Interviewer: The target is subunit III of the cbb3-type cytochrome c oxidase from Thermus: MKRLMPLLAFLGLLALGQSPGAKLYSANCQSCHQATGQGLPGAFPPLTHLDKVVQAKGGREYLIRVVLYGLQGPLTVGGTTYNGVMPPFRQLRDQEVADLLNHVLTTFAKSKAKPISASEVKAQRAKALSPQDVLKSRPPVK

The starting antibody Fv, numbered sequentially along each chain, is: VH: QVQLVQSGAEVKKPGASVKVSCKAFGYTFTSNLMHWVRQAPGQGLEWVGWIFPRFGFTNYAQKFQGRVTMTRDTSISTAYMELSRLRSDDTAVYYCARLRFSTINFDIWGQGTMVTVSS VL: DIQMTQSPSSVSASVGDRVTIACRASESVKKYLNWYQQRPGKAPQLLIYAASKLQSGVPSRFSGSGSGTDFTLTINSLQPEDFATYYCQQINEVPYTFGGGTKLEIK

Predicted structure:
């Protein structure tokens, strides 16, 4: 009589890796930033260095603006310079942007920063920026 | 099985344009960068730029900015490089090469397309 | 742009010899350094990636070492098919520049 592996528990374990933020990342970001947020040197920045950004003054607002409005221009991450275009995702709802950013911050950047809230995202919609102006708003980080 | 097949040799006059094609086989075309690299006769390798076929994003070496256009047709897994206002020093073999994200290298190259610009 | 300097530009050697080719980057490329072999009339072929990792199907007589700015390709016990031109390439940032090449010739 057979191994009674609880089918529900097995399915539940598989589903635990699919938070709303993880699903949003897979659908919108993974083709460029890759499965573990490692990016590609010279093409797509890694998402593993964002803890210093989110902790800096203005960093939370900057990351929200990057998702909403995109990013364009020269950027140095982890000692590598990137100079490309990230498309905007302003069609995502406030909670979806928050879920996406919190997934990125906790999973790839290993950040312990306070979670981004939907109300913080809503606040950033009042002042639409060009992708170049979003880059100019990046806080200074080492 | 995985391969890149390029269009045939071209002879052009100065001032003309050339468009080289690169058709991908045996892998998901939209999941990898396509790079273009050229080699003048008896010379080394020179990176021209890349295209990301999924979105059509491009990045060109500064030397080619304003003269090169990279495009793709995802329905036929084909990348294109067009070089305009040709000059004699554009005479080269033009290669397409796949960048493999997992290992970050050019693991598959097309056979090359000779472009001759003669005055 | 990161400049890649290879040395020597050419080397004469015999079958069975050991050859070392150097590649220097003008600034750190970490381990984002690849080595290619190009036989006359053929496209380049990947030998080494991430400075030291052998591509599948490449003979173990090839090895790579280094990080940062200074890199070395070593070929132990040269075979007739190894007489070709070798290129390093940094892939740390665009433009993904190549070294000038090292032509390995039969002595």
């Amino acid at each position: 009589m057979k191994r009674l592996m609880p089918l529900l528990a097995f399915l539940g374990l598989l589903a635990l890796g699919q938070s709303p933020g993880a699903k949003l990342y897979s659908a919108n970001c993974q083709s460029c930033h890759q499965a573990t947020g490692q990016g590609l040197p010279g093409a797509f920045p890694p998402l593993t260095h964002l803890d210093k950004v989110v902790q800096a003054k203005g960093g939370r607002e900057y990351l929200i603006r990057v998702v909403l409005y995109g990013l364009q221009g020269p950027l140095t991450v982890g000692g590598t310079t990137y100079n490309g275009v990230m498309p905007p995702f302003r069609q995502l709802r406030d909670q979806e942007v928050a879920d996406l950013l919190n997934h990125v911050l906790t999973t790839f950047a290993k950040s312990k920063a306070k979670p981004i809230s939907a109300s913080e995202v809503k606040a950033q919609r009042a002042k639409a920026l060009s992708p170049q102006d979003v880059l100019k708003s990046r806080p200074p980080v080492k | 099985q995985v391969q890149l097949v390029q269009s045939g040799a071209e002879v052009k006059k100065p001032g003309a344009s050339v468009k080289v094609s690169c058709k991908a086989f045996g892998y998901t075309f939209t999941s990898n960068l396509m790079h273009w690299v050229r080699q003048a006769p008896g010379q080394g390798l020179e990176w021209v730029g890349w295209i990301f076929p999924r979105f059509g994003f491009t990045n060109y070496a500064q030397k080619f900015q304003g003269r090169v256009t990279m495009t793709r047709d995802t329905s036929i897994s084909t990348a294109y490089m067009e070089l305009s206002r040709l000059r004699s020093d554009d005479t080269a073999v033009y290669y397409c090469a796949r960048l493999r994200f997992s290992t970050i290298n050019f693991d598959i190259w097309g056979q090359g397309t000779m472009v001759t610009v003669s005055s | 742009d990161i400049q890649m300097t290879q040395s020597p530009s050419s080397v004469s050697a015999s079958v069975g010899d050991r050859v070392t080719i150097a590649c220097r980057a003008s600034e750190s490329v970490k381990k984002y350094l690849n080595w290619y072999q190009q036989r006359p009339g053929k496209a380049p072929q990947l030998l080494i990636y991430a400075a030291s990792k052998l591509q599948s199907g490449v003979p173990s007589r090839f090895s790579g070492s280094g990080s940062g700015t200074d890199f070395t390709l070593t070929i132990n016990s040269l075979q007739p098919e190894d007489f070709a031109t070798y290129y390093c390439q940094q892939i740390n940032e665009v433009p993904y520049t190549f070294g000038g090449g090292t032509k390995l010739e039969i002595k």

Designer: All structures and binding outcomes here are computed predictions, not measurements.

Interviewer: The first trial is heavy F57L. Would you expect it to bind less well than the starting design?

Designer: No, better binding is expected, and it becomes the current lead. In CDR-H2, phenylalanine rests against target P87, whereas leucine meets target V85 and heavy F55 takes over P87. Light K30 loses its hydrogen bond to the target G78 backbone. The smaller hydrophobic side chain may fit this stretch more comfortably.

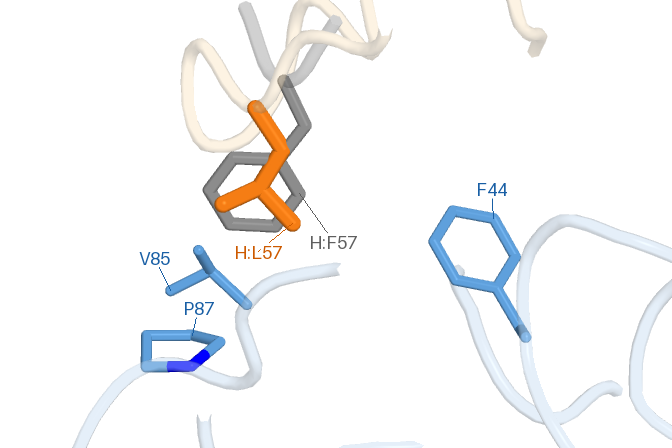
Heavy F57L, with the old side chain in gray, the new one in orange, and target F44, V85 and P87 in blue. The close-ups each come from a single predicted structure, whose polar contacts are dashed; the text follows the consensus of the predictions, so the two can differ.

Interviewer: Does heavy I104L make the association less stable?

Designer: Yes, it is predicted to be less stable, so isoleucine stays. Both side chains sit against target L40 and P41 from CDR-H3, so the contacts don't explain the difference.

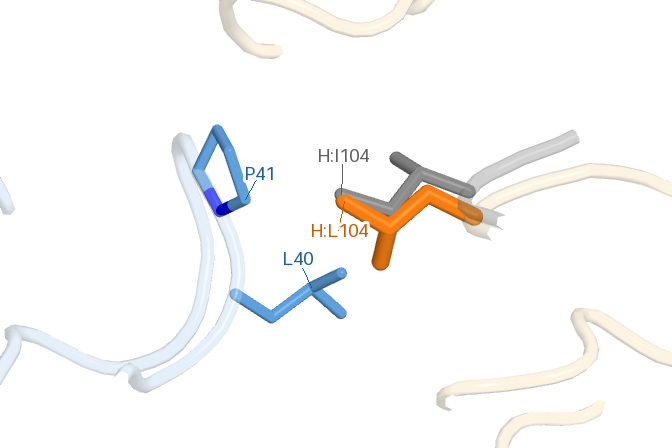
Heavy I104L beside target L40 and P41.

Interviewer: If a variant with heavy N59Q and heavy L99Y were made, would it lose grip?

Designer: No, its predicted grip tightens, and both changes join the current lead. In CDR-H2, asparagine only grazes target N83, while the longer glutamine hydrogen-bonds to its backbone. In CDR-H3, leucine packs against target L40, but tyrosine just brushes L40 and P41. Light N92 gains a backbone-to-backbone hydrogen bond with target G42, while heavy L33 leaves target L40 and heavy F55 leaves target P87. The new hydrogen bonds may outweigh the lost packing, though neither change can be credited alone.

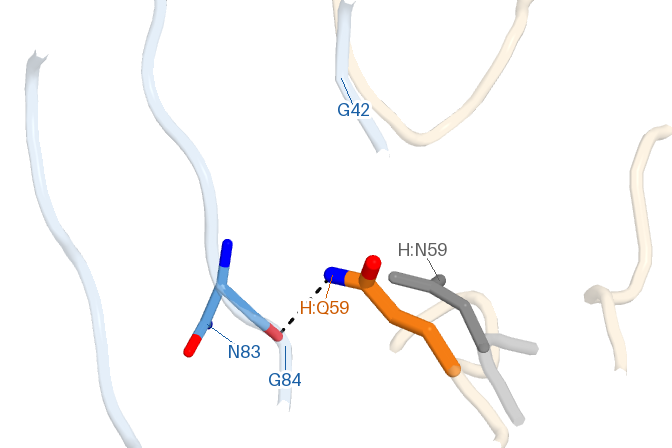
Heavy N59Q with target G42, N83 and G84.

Interviewer: Is heavy Y99H worse at binding than the current lead?

Designer: No, it is predicted to be better, and histidine is carried forward. It settles against target L40, which tyrosine hardly touches, and heavy L33 regains L40 too. The smaller ring probably leaves room for both to pack there.

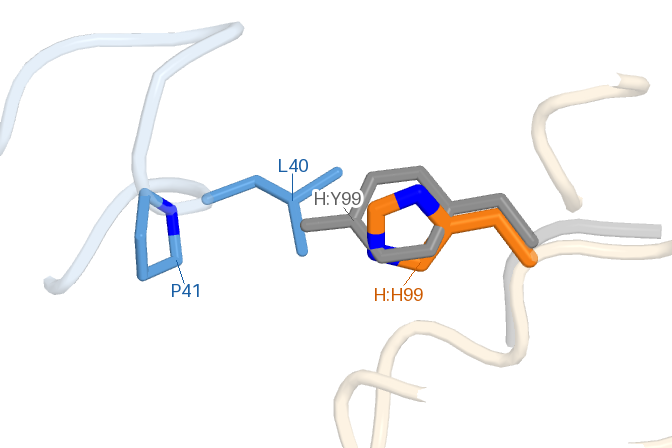
Heavy Y99H next to target L40 and P41.

Interviewer: Do heavy F52Q and heavy F101I together improve recognition?

Designer: No, computed recognition worsens greatly, and neither is kept. In CDR-H2, heavy F52 covers target S31, C32 and F44; glutamine hydrogen-bonds to S31 and keeps C32 but gives up F44. In CDR-H3, heavy F101 lies against target Q34 and L40, while isoleucine meets Q30 and Q34. Heavy L33, R54 and F55 also lose or exchange contacts. Losing hydrophobic cover over target L40 and F44 is a plausible cause, but this trial cannot separate the changes.

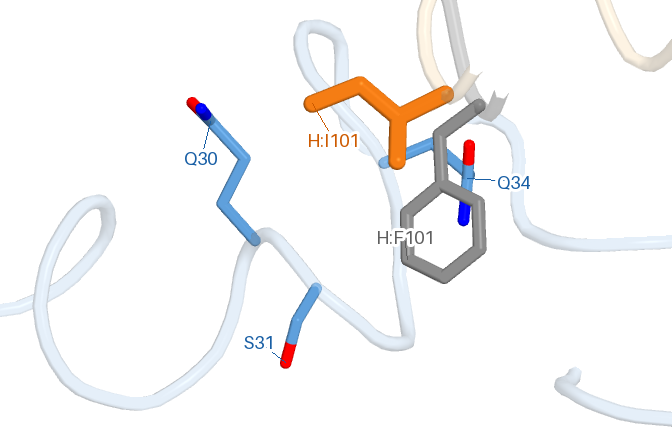
Heavy F101I with target Q30, S31 and Q34, the old binder superimposed on the new pose.

Interviewer: Does heavy F101M alone leave binding unchanged?

Designer: Yes, predicted binding is about the same, so the current lead stands. Methionine keeps target L40 and trades Q34 for F44, while heavy I104 picks up target L40. An aromatic ring seems unnecessary here.

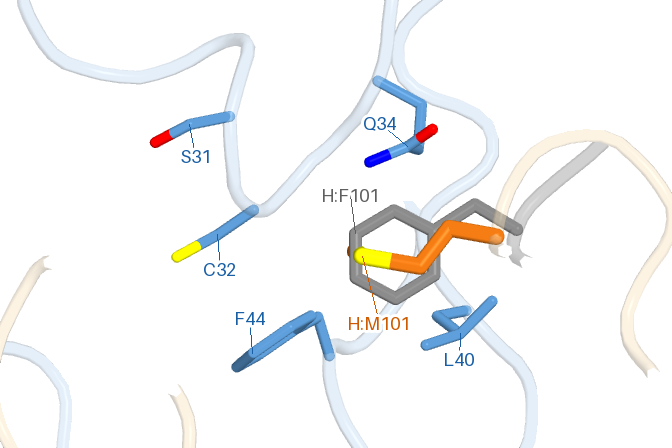
Heavy F101M among target S31, C32, Q34, L40 and F44.

Interviewer: Is heavy H99V with light E93Y expected to bind less well than the current lead?

Designer: Yes, it is predicted to bind far less well, and both changes are dropped. Beforehand, heavy H99 rests on target L40, and light E93 in CDR-L3 skims target G42, T80 and T81. The variant cannot be placed reliably on the target, so I can't describe its contacts or say which change is responsible.

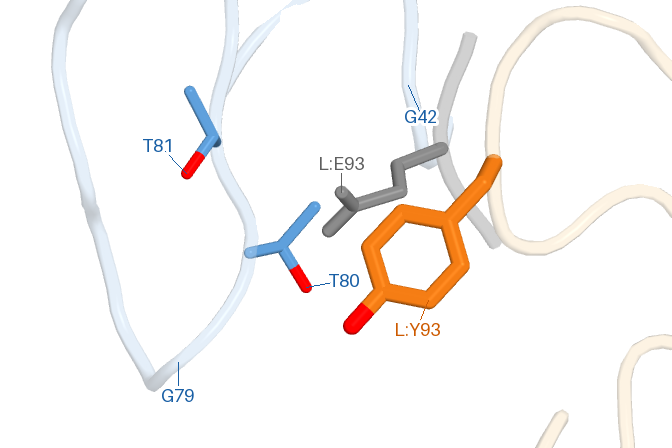
Light E93Y with target G42, G79, T80 and T81.

Interviewer: Does light K30V destabilize the complex?

Designer: Yes, the modelled association is much less stable, so lysine stays. This CDR-L1 residue only brushes target G78 and T80, and valine makes no lasting contact. Such faint contacts don't explain so large a drop. Lysine's charge may matter, or the branched valine may disturb the loop.

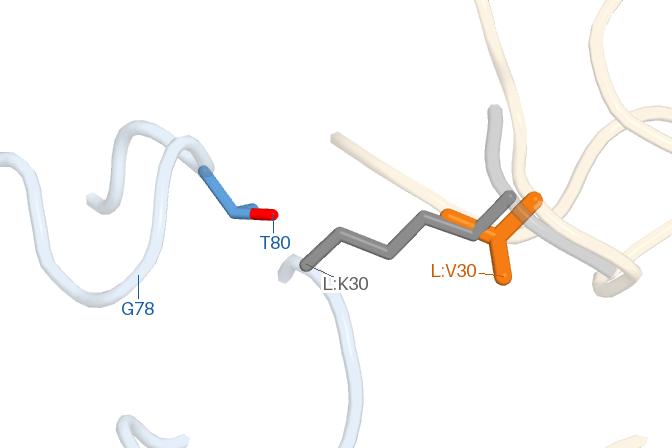
Light K30V near target G78 and T80.

Interviewer: With heavy W50L and heavy F52L, would the antibody lose grip?

Designer: Yes, its grip is expected to loosen sharply, so both CDR-H2 aromatics remain. Heavy W50 lies against target A43 and F44, whereas leucine scarcely reaches A43. Heavy L52 keeps target C32 and F44 but loses S31. Among other shifts, heavy Q59 moves its hydrogen bond from the backbone of target N83 to that of A43. The leucines probably cannot fill the space the broad rings occupy, though each one's share is unknown.

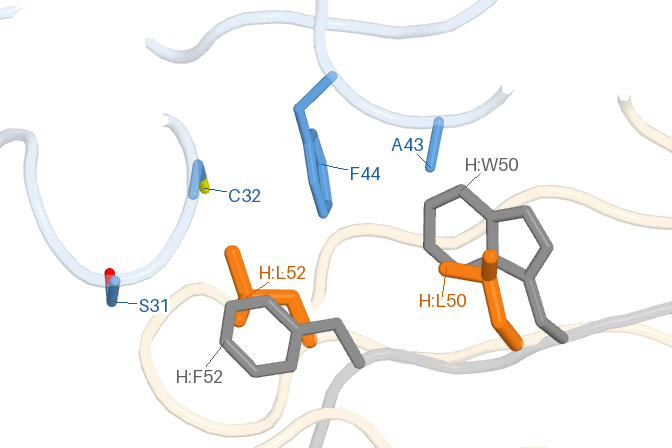
Heavy F52L and W50L with target S31, C32, A43 and F44.

Interviewer: Is a variant with heavy R54G and heavy F101S a worse binder than the current lead?

Designer: No, it is predicted to be roughly equivalent, and the current lead holds. In CDR-H2, glycine gives up arginine's packing against target S31. Heavy S101 still touches target L40 and replaces packing against Q34 with a hydrogen bond. Heavy F55 gains target F89, while heavy H99 loses target L40. Either both positions are tolerant, or the changes offset each other.

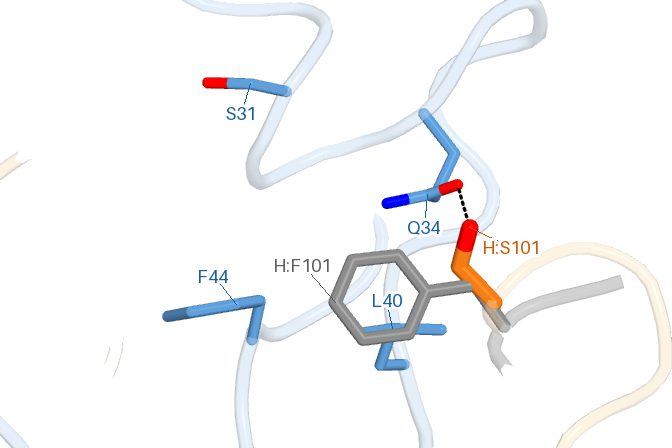
Heavy F101S with target S31, Q34, L40 and F44.

Interviewer: Does heavy W50M confer better recognition?

Designer: No, predicted recognition is essentially unaffected, and tryptophan stays. Methionine holds target A43 but not F44. Heavy Q59 swaps its hydrogen bond to target N83 for packing against G84, and heavy I104 replaces heavy L33 on target L40. So this ring appears replaceable, which points suspicion at heavy F52L in the double leucine trial, although leucine at heavy position 50 need not behave like flexible methionine.

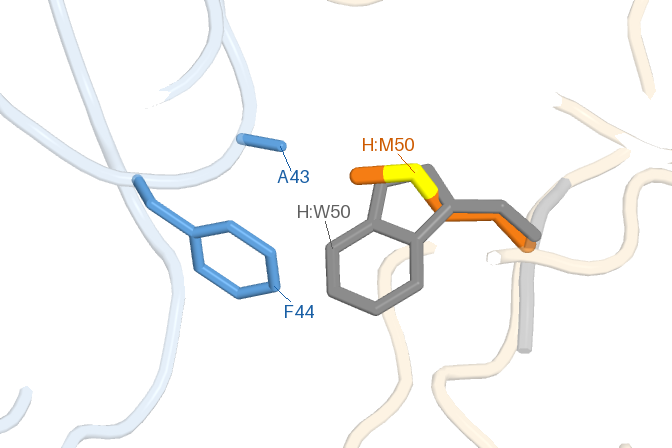
Heavy W50M beside target A43 and F44.

Interviewer: Does heavy L33F leave binding as it is?

Designer: No, computed binding falls steeply, so leucine is retained. Both residues contact target L40 and F44 from CDR-H1, but the neighbours shift. Heavy F52 loses target F44, heavy R54 moves from target S31 to N28, and heavy F55 moves from target C32 to F89. I infer that the bulkier ring crowds CDR-H2 out of position.

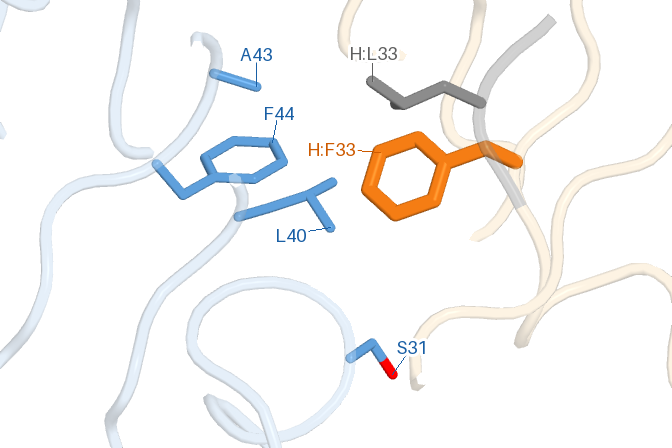
Heavy L33F with target S31, L40, A43 and F44.

Interviewer: Would you expect heavy F55N with light Y32A to bind less well?

Designer: No, comparable binding is expected, and neither is adopted. In CDR-H2, heavy F55 rests on target C32, while asparagine hydrogen-bonds to the target P88 backbone and to Q91, which it also packs against. In CDR-L1, alanine loses tyrosine's contact with target P41. The antibody sits differently on the target, however, so this doesn't show that either ring is dispensable in the original pose.

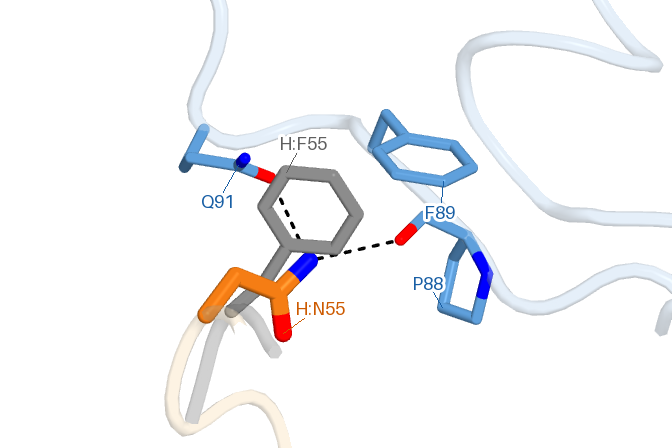
Heavy F55N with target P88, F89 and Q91, the old binder superimposed on the new pose.

Interviewer: Does light E93Q make the association less stable?

Designer: No, predicted stability is about the same, and glutamate stays. Both side chains just graze target G42, T80 and T81, suggesting that the negative charge matters little.

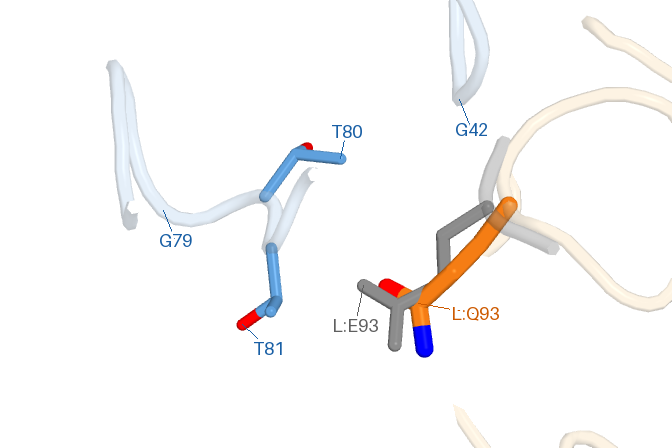
Light E93Q near target G42, G79, T80 and T81.

Interviewer: Which design comes out best overall?

Designer: The one carrying heavy F57L, N59Q and L99H, the last reached by way of tyrosine. It is predicted to bind far better than the start, and its interface is modelled with confidence: VH: QVQLVQSGAEVKKPGASVKVSCKAFGYTFTSNLMHWVRQAPGQGLEWVGWIFPRFGLTQYAQKFQGRVTMTRDTSISTAYMELSRLRSDDTAVYYCARHRFSTINFDIWGQGTMVTVSS VL: DIQMTQSPSSVSASVGDRVTIACRASESVKKYLNWYQQRPGKAPQLLIYAASKLQSGVPSRFSGSGSGTDFTLTINSLQPEDFATYYCQQINEVPYTFGGGTKLEIK

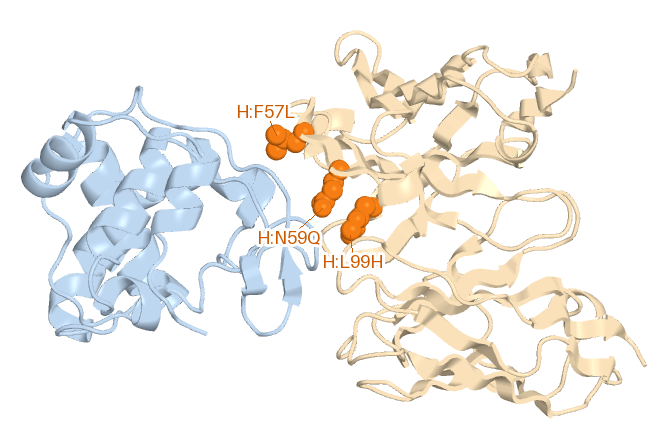
The final complex, with the target in pale blue, the binder in pale orange, and side chains that differ from the start as orange spheres.

Interviewer: What does this target want from a binder?

Designer: The predictions favor closely fitted packing around the target loop from L40 to F44 and the helical S31 and C32. Heavy L33, W50 and F52 surround target F44, and heavy L33, H99 and F101 cover target L40. Heavy F52, R54 and F55 meet the helix, while heavy I104 and light Y32 rest on target P41. Heavy Q59, light N92 and light Y96 add hydrogen bonds to the target backbone.

On the heavy chain, they favor leucine over phenylalanine at 33 and 57, histidine over tyrosine at 99, and isoleucine over leucine at 104. Phenylalanine at 52 and glutamine at 59 also look desirable, though that evidence comes from paired changes. Methionine is tolerated at heavy 50 or 101, as is glutamine at light 93.

They argue most strongly against phenylalanine at heavy 33, valine at light 30, either pair of changes that removes the heavy F52 ring, and heavy H99V combined with light E93Y.